Engineer: The target is an N-acetyltransferase from Rheinheimera, and the binder is an antibody Fv.

Target: MQVQHQIPQCCFIYQAEGAEARLEYRLFQAQGQPAVDLYHTFVPPEFRGQGIAALLTTAALEWARQQHLQIHASCSYVARQLEVSGKN

Starting design, heavy and light chains: VH: QVQLQESGPGLVKPSETLSLTCAVSGYSISSGELWGWIRQPPGKGLEWIGSIYHDGSTAYNPSLKSRVTISVDTSKNQFSLKLSSVTAADTAVYYCAGIDLFIDAVLNWGQGTLVTVSS VL: QSVLTQPPSVSAAPGQKVTISCSGSSSNSGGYFVSWYQQLPGTAPKLLIYDNSKRPSGIPDRFSGSKSGTSATLGITGLQTGDEADYYCGTKDRSPGLVFGGGTKLEIK

In silico complex, binder last:
């Protein structure tokens, strides 16, 4: 696991060999409840096809669940991941 | 009640490092807020310098990033700013700040301390 | 130049109403909540409005805020001489951190 969580930057990052992938989020209040929107995932060409987006998404969802955050996913990749997990 | 107080030298020579400390009272620095520095040149607007979380992770204003270090000392309930290679353009009132992660707003401001960069 | 654009000044008489605009972009005020700060002469700023339109405890309801698209507006009714101050909008930017408007000086005539 080489995923790093950068709280002041609101992102999860994966770095290897001079390249960086990231998942960006925004914290907010939804009807007075703490919430997170996972809104952008970027995987550079160097990492494509290696499951890095799934690795970042898993880390973000685990963190959000442990923090009891209401989870929103405006990023289509993350929205698909939530749909698959919720059907299990 | 949260109170923030800046301390440090009010006069810094050009090319030297500006160094400030913010003491936090009435609240634990480890309680989940961001702690930041914001500056205001005399007669001008507000500029965010950077923020730190209690785990030591940071975010910096891209225009200042190469010269800024923000640190936290949880045992003293303090955080600090170092700004290297200062010029007259760095003369400003420096505020320490408590920033809420969920509303993206500065909830608490220090009183501010003027730092003048002059030979 | 400021990332968020505000008029440099506005003026009005006591008892009147003013509005102060704040214009940003999709990378900041278009995607994030806007806050407003009041800075009385010689003092630190204080939070006046957050989440576009909400008032912290102790802020009277003659202060109001709104946002439409990338533009935000601070409204002040029933102007008092004690409202003479600089007013700043602020929000998050996708380049990390906070960005502020250039400030608006409110003069009470």
């Amino acid at each position: 696991m080489q995923v790093q969580h950068q709280i002041p930057q609101c992102c999860f990052i994966y770095q290897a060999e001079g390249a960086e992938a990231r998942l960006e989020y925004r914290l907010f209040q939804a009807q007075g409840q703490p919430a997170v929107d996972l809104y952008h995932t970027f995987v550079p060409p160097e990492f494509r096809g290696q499951g890095i987006a799934a690795l970042l998404t898993t880390a973000a969802l685990e963190w959000a669940r442990q923090q009891h955050l209401q989870i929103h996913a405006s990023c289509s990749y993350v929205a698909r991941q939530l749909e698959v997990s919720g059907k299990n | 009640q949260v109170q923030l107080q800046e301390s440090g030298p009010g006069l810094v020579k050009p090319s030297e490092t500006l160094s400030l400390t913010c003491a936090v009272s009435g609240y634990s620095i480890s309680s989940g807020e961001l702690w930041g520095w914001i500056r205001q040149p005399p007669g001008k607007g507000l500029e965010w310098i950077g923020s730190i979380y209690h785990d030591g992770s940071t975010a910096y204003n891209p225009s200042l990033k190469s010269r800024v270090t923000i640190s936290v000392d949880t045992s003293k309930n303090q955080f600090s700013l170092k700004l290297s290679s200062v010029t007259a353009a760095d003369t400003a009132v420096y505020y320490c700040a408590g920033i809420d992660l969920f509303i993206d707003a500065v909830l608490n401001w220090g009183q501010g301390t003027l730092v003048t960069v002059s030979s | 130049q400021s990332v968020l654009t505000q008029p440099p000044s506005v003026s009005a008489a006591p008892g009147q109403k003013v509005t102060i605009s704040c214009s940003g972009s999709s990378s900041n005020s278009g995607g994030y909540f806007v806050s407003w700060y009041q800075q009385l002469p010689g003092t630190a700023p204080k939070l006046l409005i957050y989440d576009n339109s909400k008032r912290p405890s102790g802020i009277p309801d003659r202060f109001s805020g709104s946002k439409s698209g990338t533009s935000a507006t601070l409204g002040i009714t029933g102007l008092q001489t004690g409202d003479e101050a600089d007013y700043y909008c602020g929000t998050k930017d996708r380049s990390p951190g906070l960005v502020f408007g250039g400030g608006t000086k409110l003069e009470i005539k």

Every structure and binding outcome discussed here is a computer prediction, not a laboratory measurement.

The starting design is the first reference. What happens with heavy-chain L101->E plus light-chain P96->V?

Analyst: This candidate is predicted to bind much more weakly, so the reference stands. Numbering simply runs along each chain. Heavy-chain L101, in CDR-H3, packs against target I7 and L27, while light-chain P96, in CDR-L3, only grazes target Q9. With both mutations the model finds no reliable pose. A likely factor is E101, which puts a charge where an apolar side chain met two apolar target residues, but the pair isn't separated.

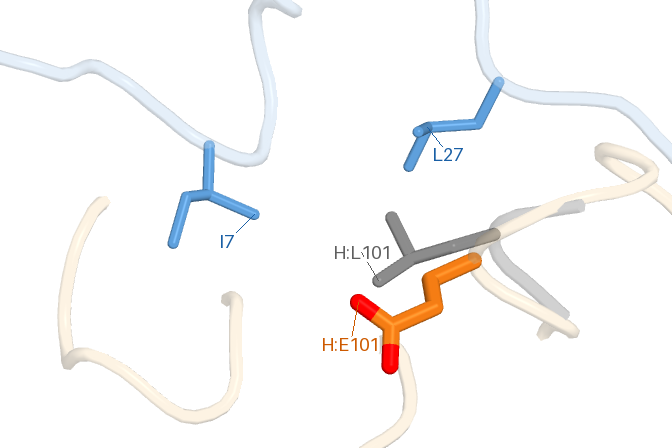
Heavy-chain L101->E, with the old side chain in gray, the new one in orange, and target I7 and L27 in blue. Each close-up shows one of several predicted models, with close polar atoms joined by dashes; the text counts only contacts that most of the models share.

Engineer: Next, heavy-chain L101->M plus light-chain F33->Y?

Analyst: Predicted binding is improved, and both mutations enter the reference. Heavy-chain M101 keeps the contacts with target I7 and L27, as expected of another apolar side chain. Light-chain Y33, in CDR-L1, goes from a marginal touch on target R26 and F28 to packing on F28, and its side chain hydrogen-bonds to the backbone of target Q29. The added hydroxyl makes that bond possible, which may help, though the two mutations are not tested apart.

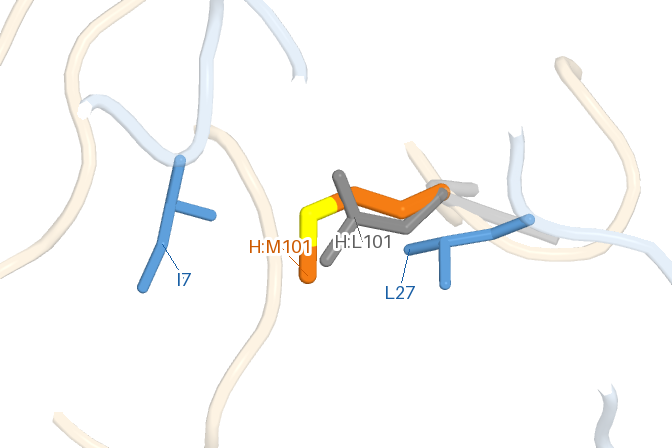
Heavy-chain L101->M beside target I7 and L27.

Engineer: What about heavy-chain F102->W?

Analyst: It is a poorer predicted binder than the reference and is not kept. F102, in CDR-H3, sits against target L27, P34 and L69, and W102 still reaches all three. Elsewhere, the backbone of light-chain G31 gains a hydrogen bond to target R26, while light-chain P96 loses its packing on target Q9. Perhaps the larger ring system suits this apolar site less well, but the contacts alone don't settle it.

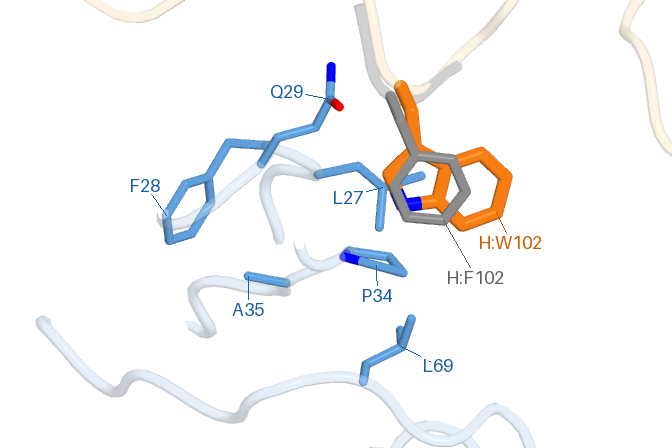
Heavy-chain F102->W among target L27, F28, Q29, P34, A35 and L69.

Engineer: And heavy-chain L34->Y?

Analyst: The calculation strongly disfavors it, so the reference is unchanged. L34, in CDR-H1, packs on target P8, one apolar side chain against another. With Y34, no dependable placement emerges. The new side chain is bulkier and carries a polar hydroxyl, and either feature may be unwelcome here.

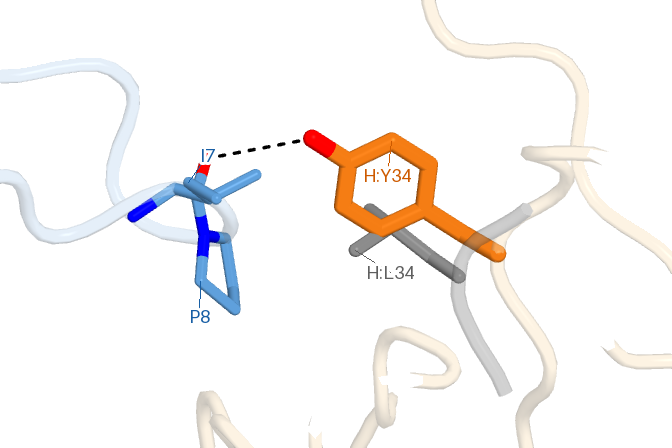
Heavy-chain L34->Y beside target I7 and P8.

Engineer: Now heavy-chain F102->M?

Analyst: Predicted binding is sharply reduced, and the reference keeps F102. Methionine is also apolar, yet the model can't settle on a pose, so the contacts with target L27, P34 and L69 can't be relied on. Since M102 lacks an aromatic ring, the result suggests that greasiness alone is not enough at this position.

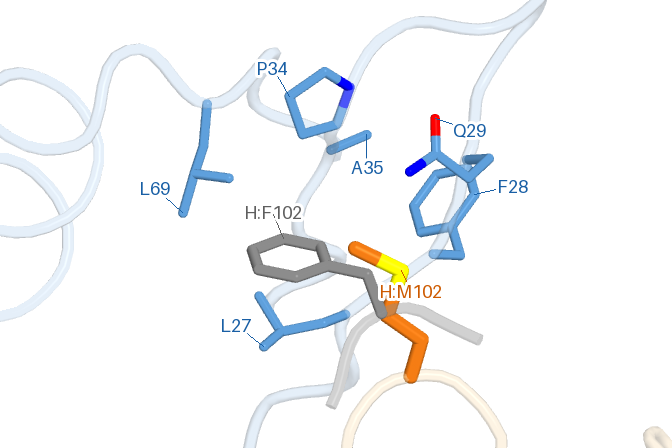
Heavy-chain F102->M among target L27, F28, Q29, P34, A35 and L69.

Engineer: How does heavy-chain S57->Y plus light-chain D51->G fare?

Analyst: This candidate is predicted to bind much more weakly and is dropped. Heavy-chain S57, in CDR-H2, is a small residue packed on target P8; light-chain D51, in CDR-L2, has only a faint contact with target Q29. The pose becomes unreliable with both changed. Tyrosine's extra bulk beside P8 is a plausible cause, but D51->G could contribute too.

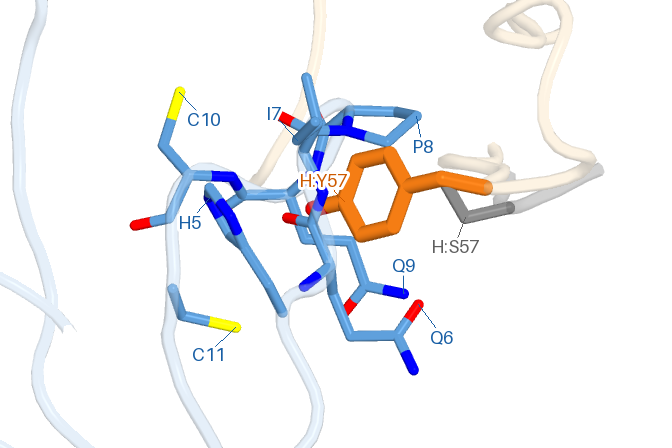
Heavy-chain S57->Y with target H5, Q6, I7, P8, Q9, C10 and C11.

Engineer: What does light-chain Y32->R do?

Analyst: It is favored by the calculation and joins the reference. Y32, in CDR-L1, packs on target R26. R32 still does, despite the like charges lying close, and it also forms a salt bridge with target D37. That pairing of opposite charges probably outweighs the repulsion. Around it, heavy-chain F102 gains packing on target F28, and light-chain Y33 shifts onto target R26, giving up its hydrogen bond to Q29. Light-chain P96 also loses its packing on target Q9.

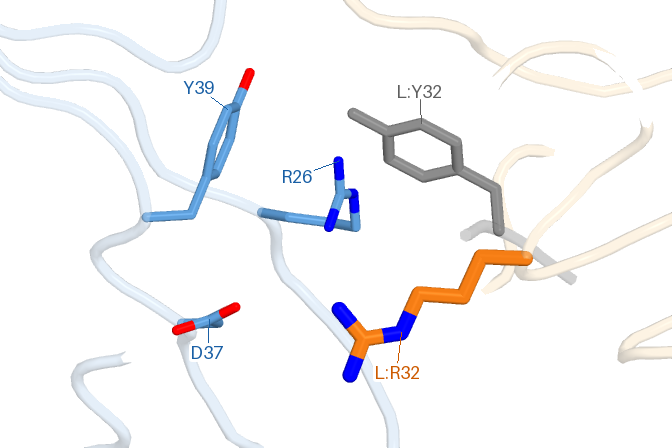
Light-chain Y32->R near target R26, D37 and Y39.

Engineer: Try heavy-chain A59->D.

Analyst: Its predicted binding is far poorer, and the reference stays put. A59, in CDR-H2, is small and apolar, and it packs on target P8 and Q9. D59 is larger and charged, and the model no longer gives a trustworthy pose. Placing a charge against P8 is the likeliest problem.

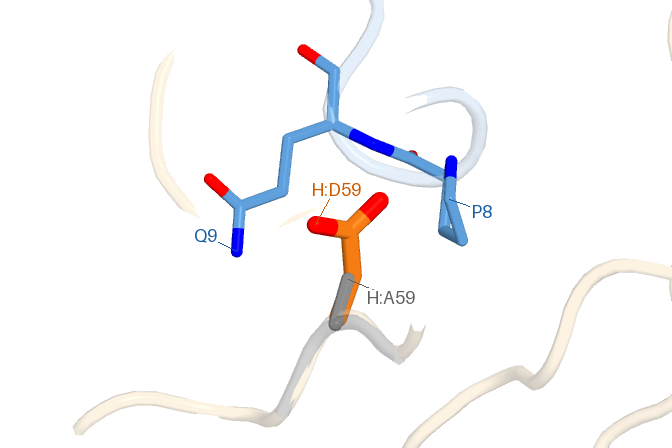
Heavy-chain A59->D beside target P8 and Q9.

Engineer: Then heavy-chain L34->P plus heavy-chain D55->N?

Analyst: Together they are expected to reduce affinity, so neither is carried forward. P34 makes no lasting contact with the target, whereas L34 packs on target P8. N55, in CDR-H2, only brushes target I7, just as D55 does. Heavy-chain I103 gains packing on target Q29, but heavy-chain M101 loses I7. The lost contact at position 34 may matter most, although the pair is not split.

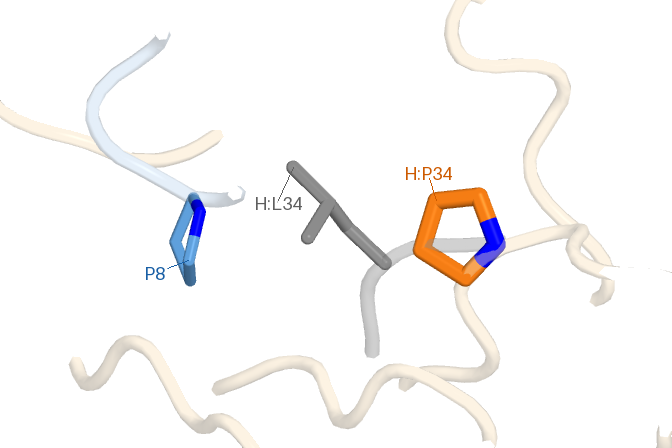
Heavy-chain L34->P beside target P8.

Engineer: What of light-chain L98->R?

Analyst: The candidate is a better predicted binder, and R98 becomes part of the reference. Neither L98 nor R98, in CDR-L3, holds a steady contact with the target. The visible gains are elsewhere: heavy-chain D104 packs on target R26, and light-chain D51 forms a salt bridge with that same arginine. Those acidic partners suit R26, but the contacts don't show how R98 would bring them about.

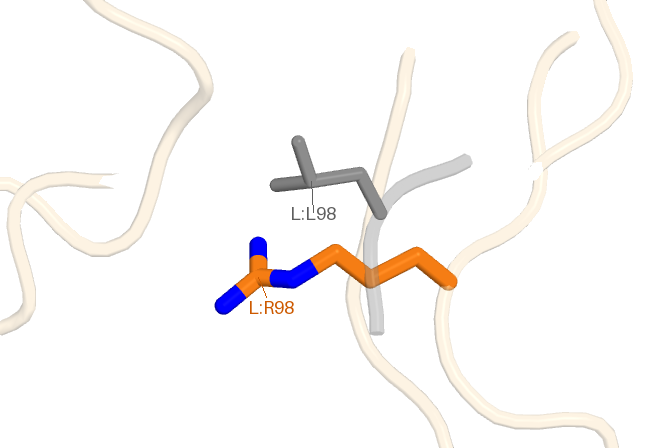
Light-chain L98->R, with no target residue close enough to be drawn.

Engineer: And heavy-chain I103->D?

Analyst: Predicted binding falls steeply, so I103 stays. This CDR-H3 residue barely meets target R26 in the reference. An acid near an arginine might look attractive on charge alone, yet D103 leaves the model without a convincing pose. The contacts don't explain why.

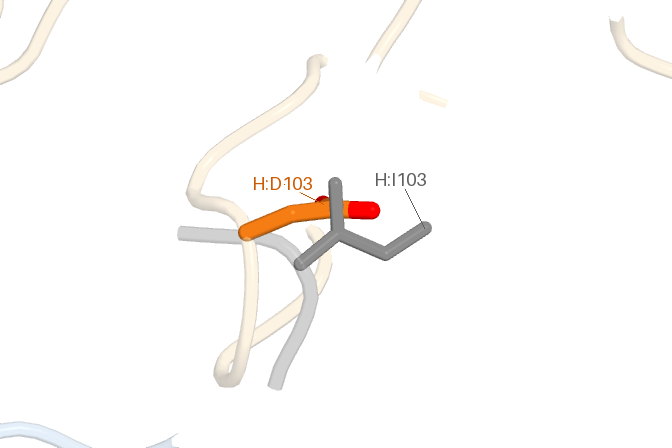
Heavy-chain I103->D, with no target residue close enough to be drawn.

Engineer: Does light-chain Y50->V change anything?

Analyst: Yes, it is predicted to bind more weakly, and the reference keeps Y50. This framework residue only skims target Q29, and the smaller V50 has no steady contact at all. Losing the aromatic side chain may cost something, but so slight a contact hardly accounts for the result.

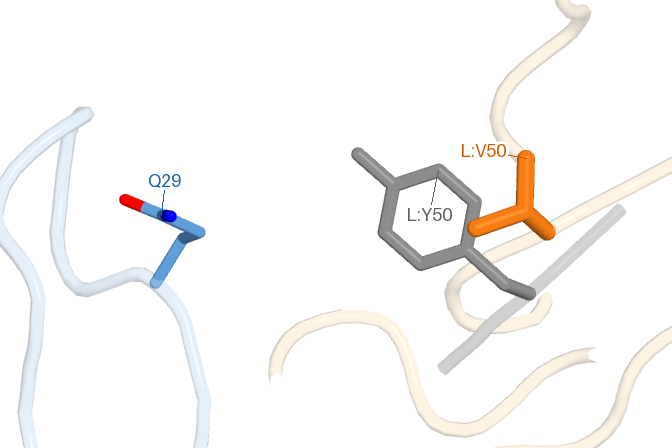
Light-chain Y50->V beside target Q29.

Engineer: Returning to heavy-chain position 103, what about I103->F?

Analyst: It is heavily disfavored by the calculation and is not adopted. F103 does gain packing on target Q29. Meanwhile, heavy-chain M101 loses target I7, and heavy-chain D104 loses both its packing and its salt bridge with target R26. The larger aromatic side chain may disturb its neighbors in CDR-H3, making the new contact a poor trade.

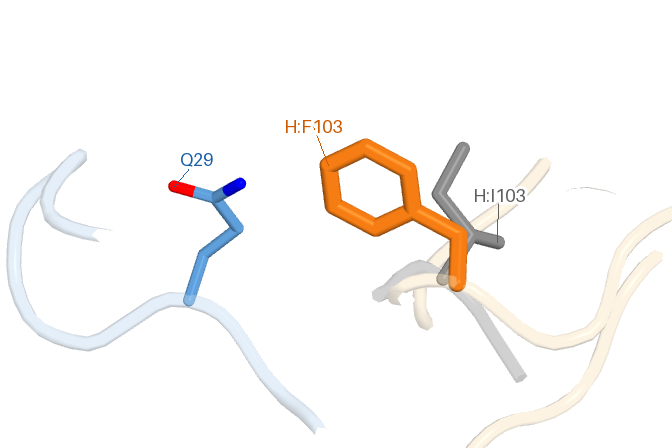
Heavy-chain I103->F beside target Q29.

Engineer: Consider heavy-chain F102->Y plus light-chain D51->E.

Analyst: This candidate is a much poorer predicted binder, so the reference holds. Y102 retains F102's packing on target L27, F28, P34 and L69. E51 keeps the negative charge but, being longer, may not fit the same place: D51's salt bridge with target R26 is gone. Heavy-chain D104 also releases R26, and light-chain R32 loses its salt bridge with target D37. A new hydrogen bond from the backbone of light-chain G31 to R26 doesn't make up for this. Which mutation is responsible remains open.

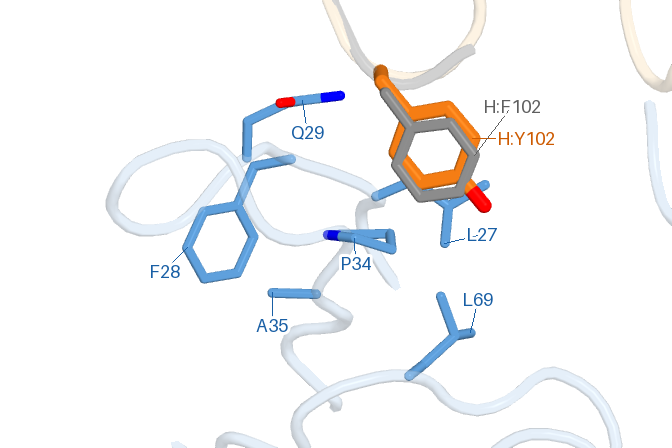
Heavy-chain F102->Y among target L27, F28, Q29, P34, A35 and L69.

Engineer: How about heavy-chain S57->K plus heavy-chain F102->M?

Analyst: Predicted binding is greatly reduced, and neither mutation is kept. S57 packs on target P8, and F102 covers target L27, F28, P34 and L69; with both replaced, no pose is dependable. F102->M was already harmful alone against an earlier reference, so it probably contributes here. The effect of K57 can't be isolated.

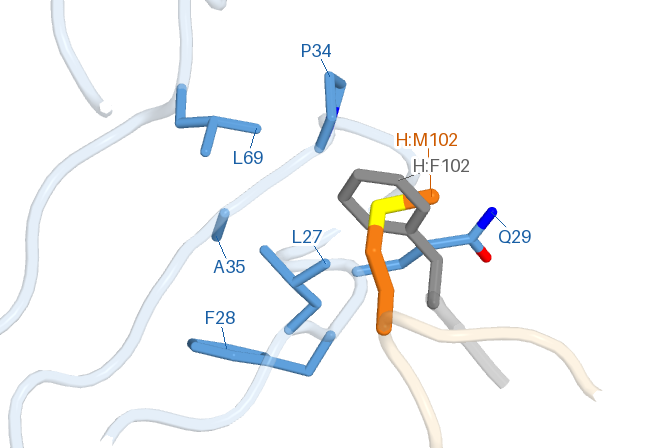
Heavy-chain F102->M among target L27, F28, Q29, P34, A35 and L69.

Engineer: And heavy-chain L34->R?

Analyst: It is predicted to bind far more weakly, leaving the reference as it was. L34 packs on target P8, whereas R34 yields no credible pose. A long, charged side chain is probably a bad match for that apolar contact.

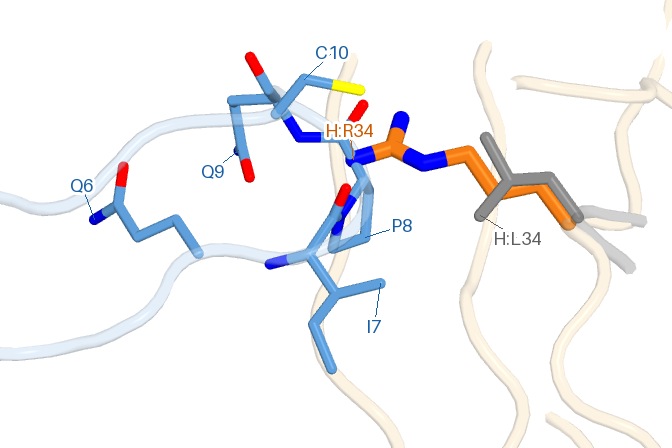
Heavy-chain L34->R with target Q6, I7, P8, Q9 and C10.

Engineer: Which design is the overall best, and what does this target want from a binder?

Analyst: The best is the reference carrying heavy-chain L101->M with light-chain F33->Y, Y32->R and L98->R. It is predicted to bind much more tightly than the starting design.

Final design, heavy and light chains: VH: QVQLQESGPGLVKPSETLSLTCAVSGYSISSGELWGWIRQPPGKGLEWIGSIYHDGSTAYNPSLKSRVTISVDTSKNQFSLKLSSVTAADTAVYYCAGIDMFIDAVLNWGQGTLVTVSS VL: QSVLTQPPSVSAAPGQKVTISCSGSSSNSGGRYVSWYQQLPGTAPKLLIYDNSKRPSGIPDRFSGSKSGTSATLGITGLQTGDEADYYCGTKDRSPGRVFGGGTKLEIK

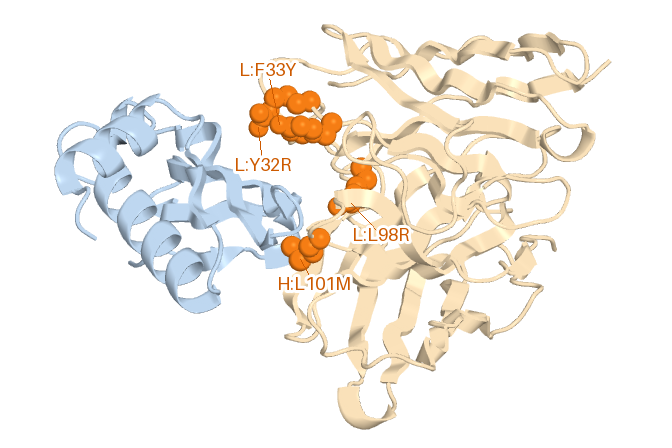
The whole final complex, with the target in pale blue, the binder in pale orange, and the side chains that differ from the start as orange spheres.

The predictions favor two kinds of chemistry. The heavy chain supplies mostly apolar packing. Around target P8, they favor leucine at position 34 and the small residues S57 and A59; Y, R and D59 fare badly there, while the S57 replacements were tested only in pairs. The backbone of heavy-chain T58 also hydrogen-bonds to target Q9. At position 102, phenylalanine is preferred over W and, more strongly, over M; Y remains uncertain because it came with D51->E. Position 101 accepts methionine facing target I7 and L27, while glutamate looks risky, though it too was tested in a pair. I103 is best left alone, since both D and F are costly.

The light chain supplies charge. R32 pairs with target D37, R94 with target E24, and D51, together with heavy-chain D104, with target R26. Keeping these opposite charges matched looks sensible, but I103->D warns that adding another acid near R26 need not help. Y33 and R98 belong to the best design, though Y33's own share is untested and R98's benefit is not explained by direct contact.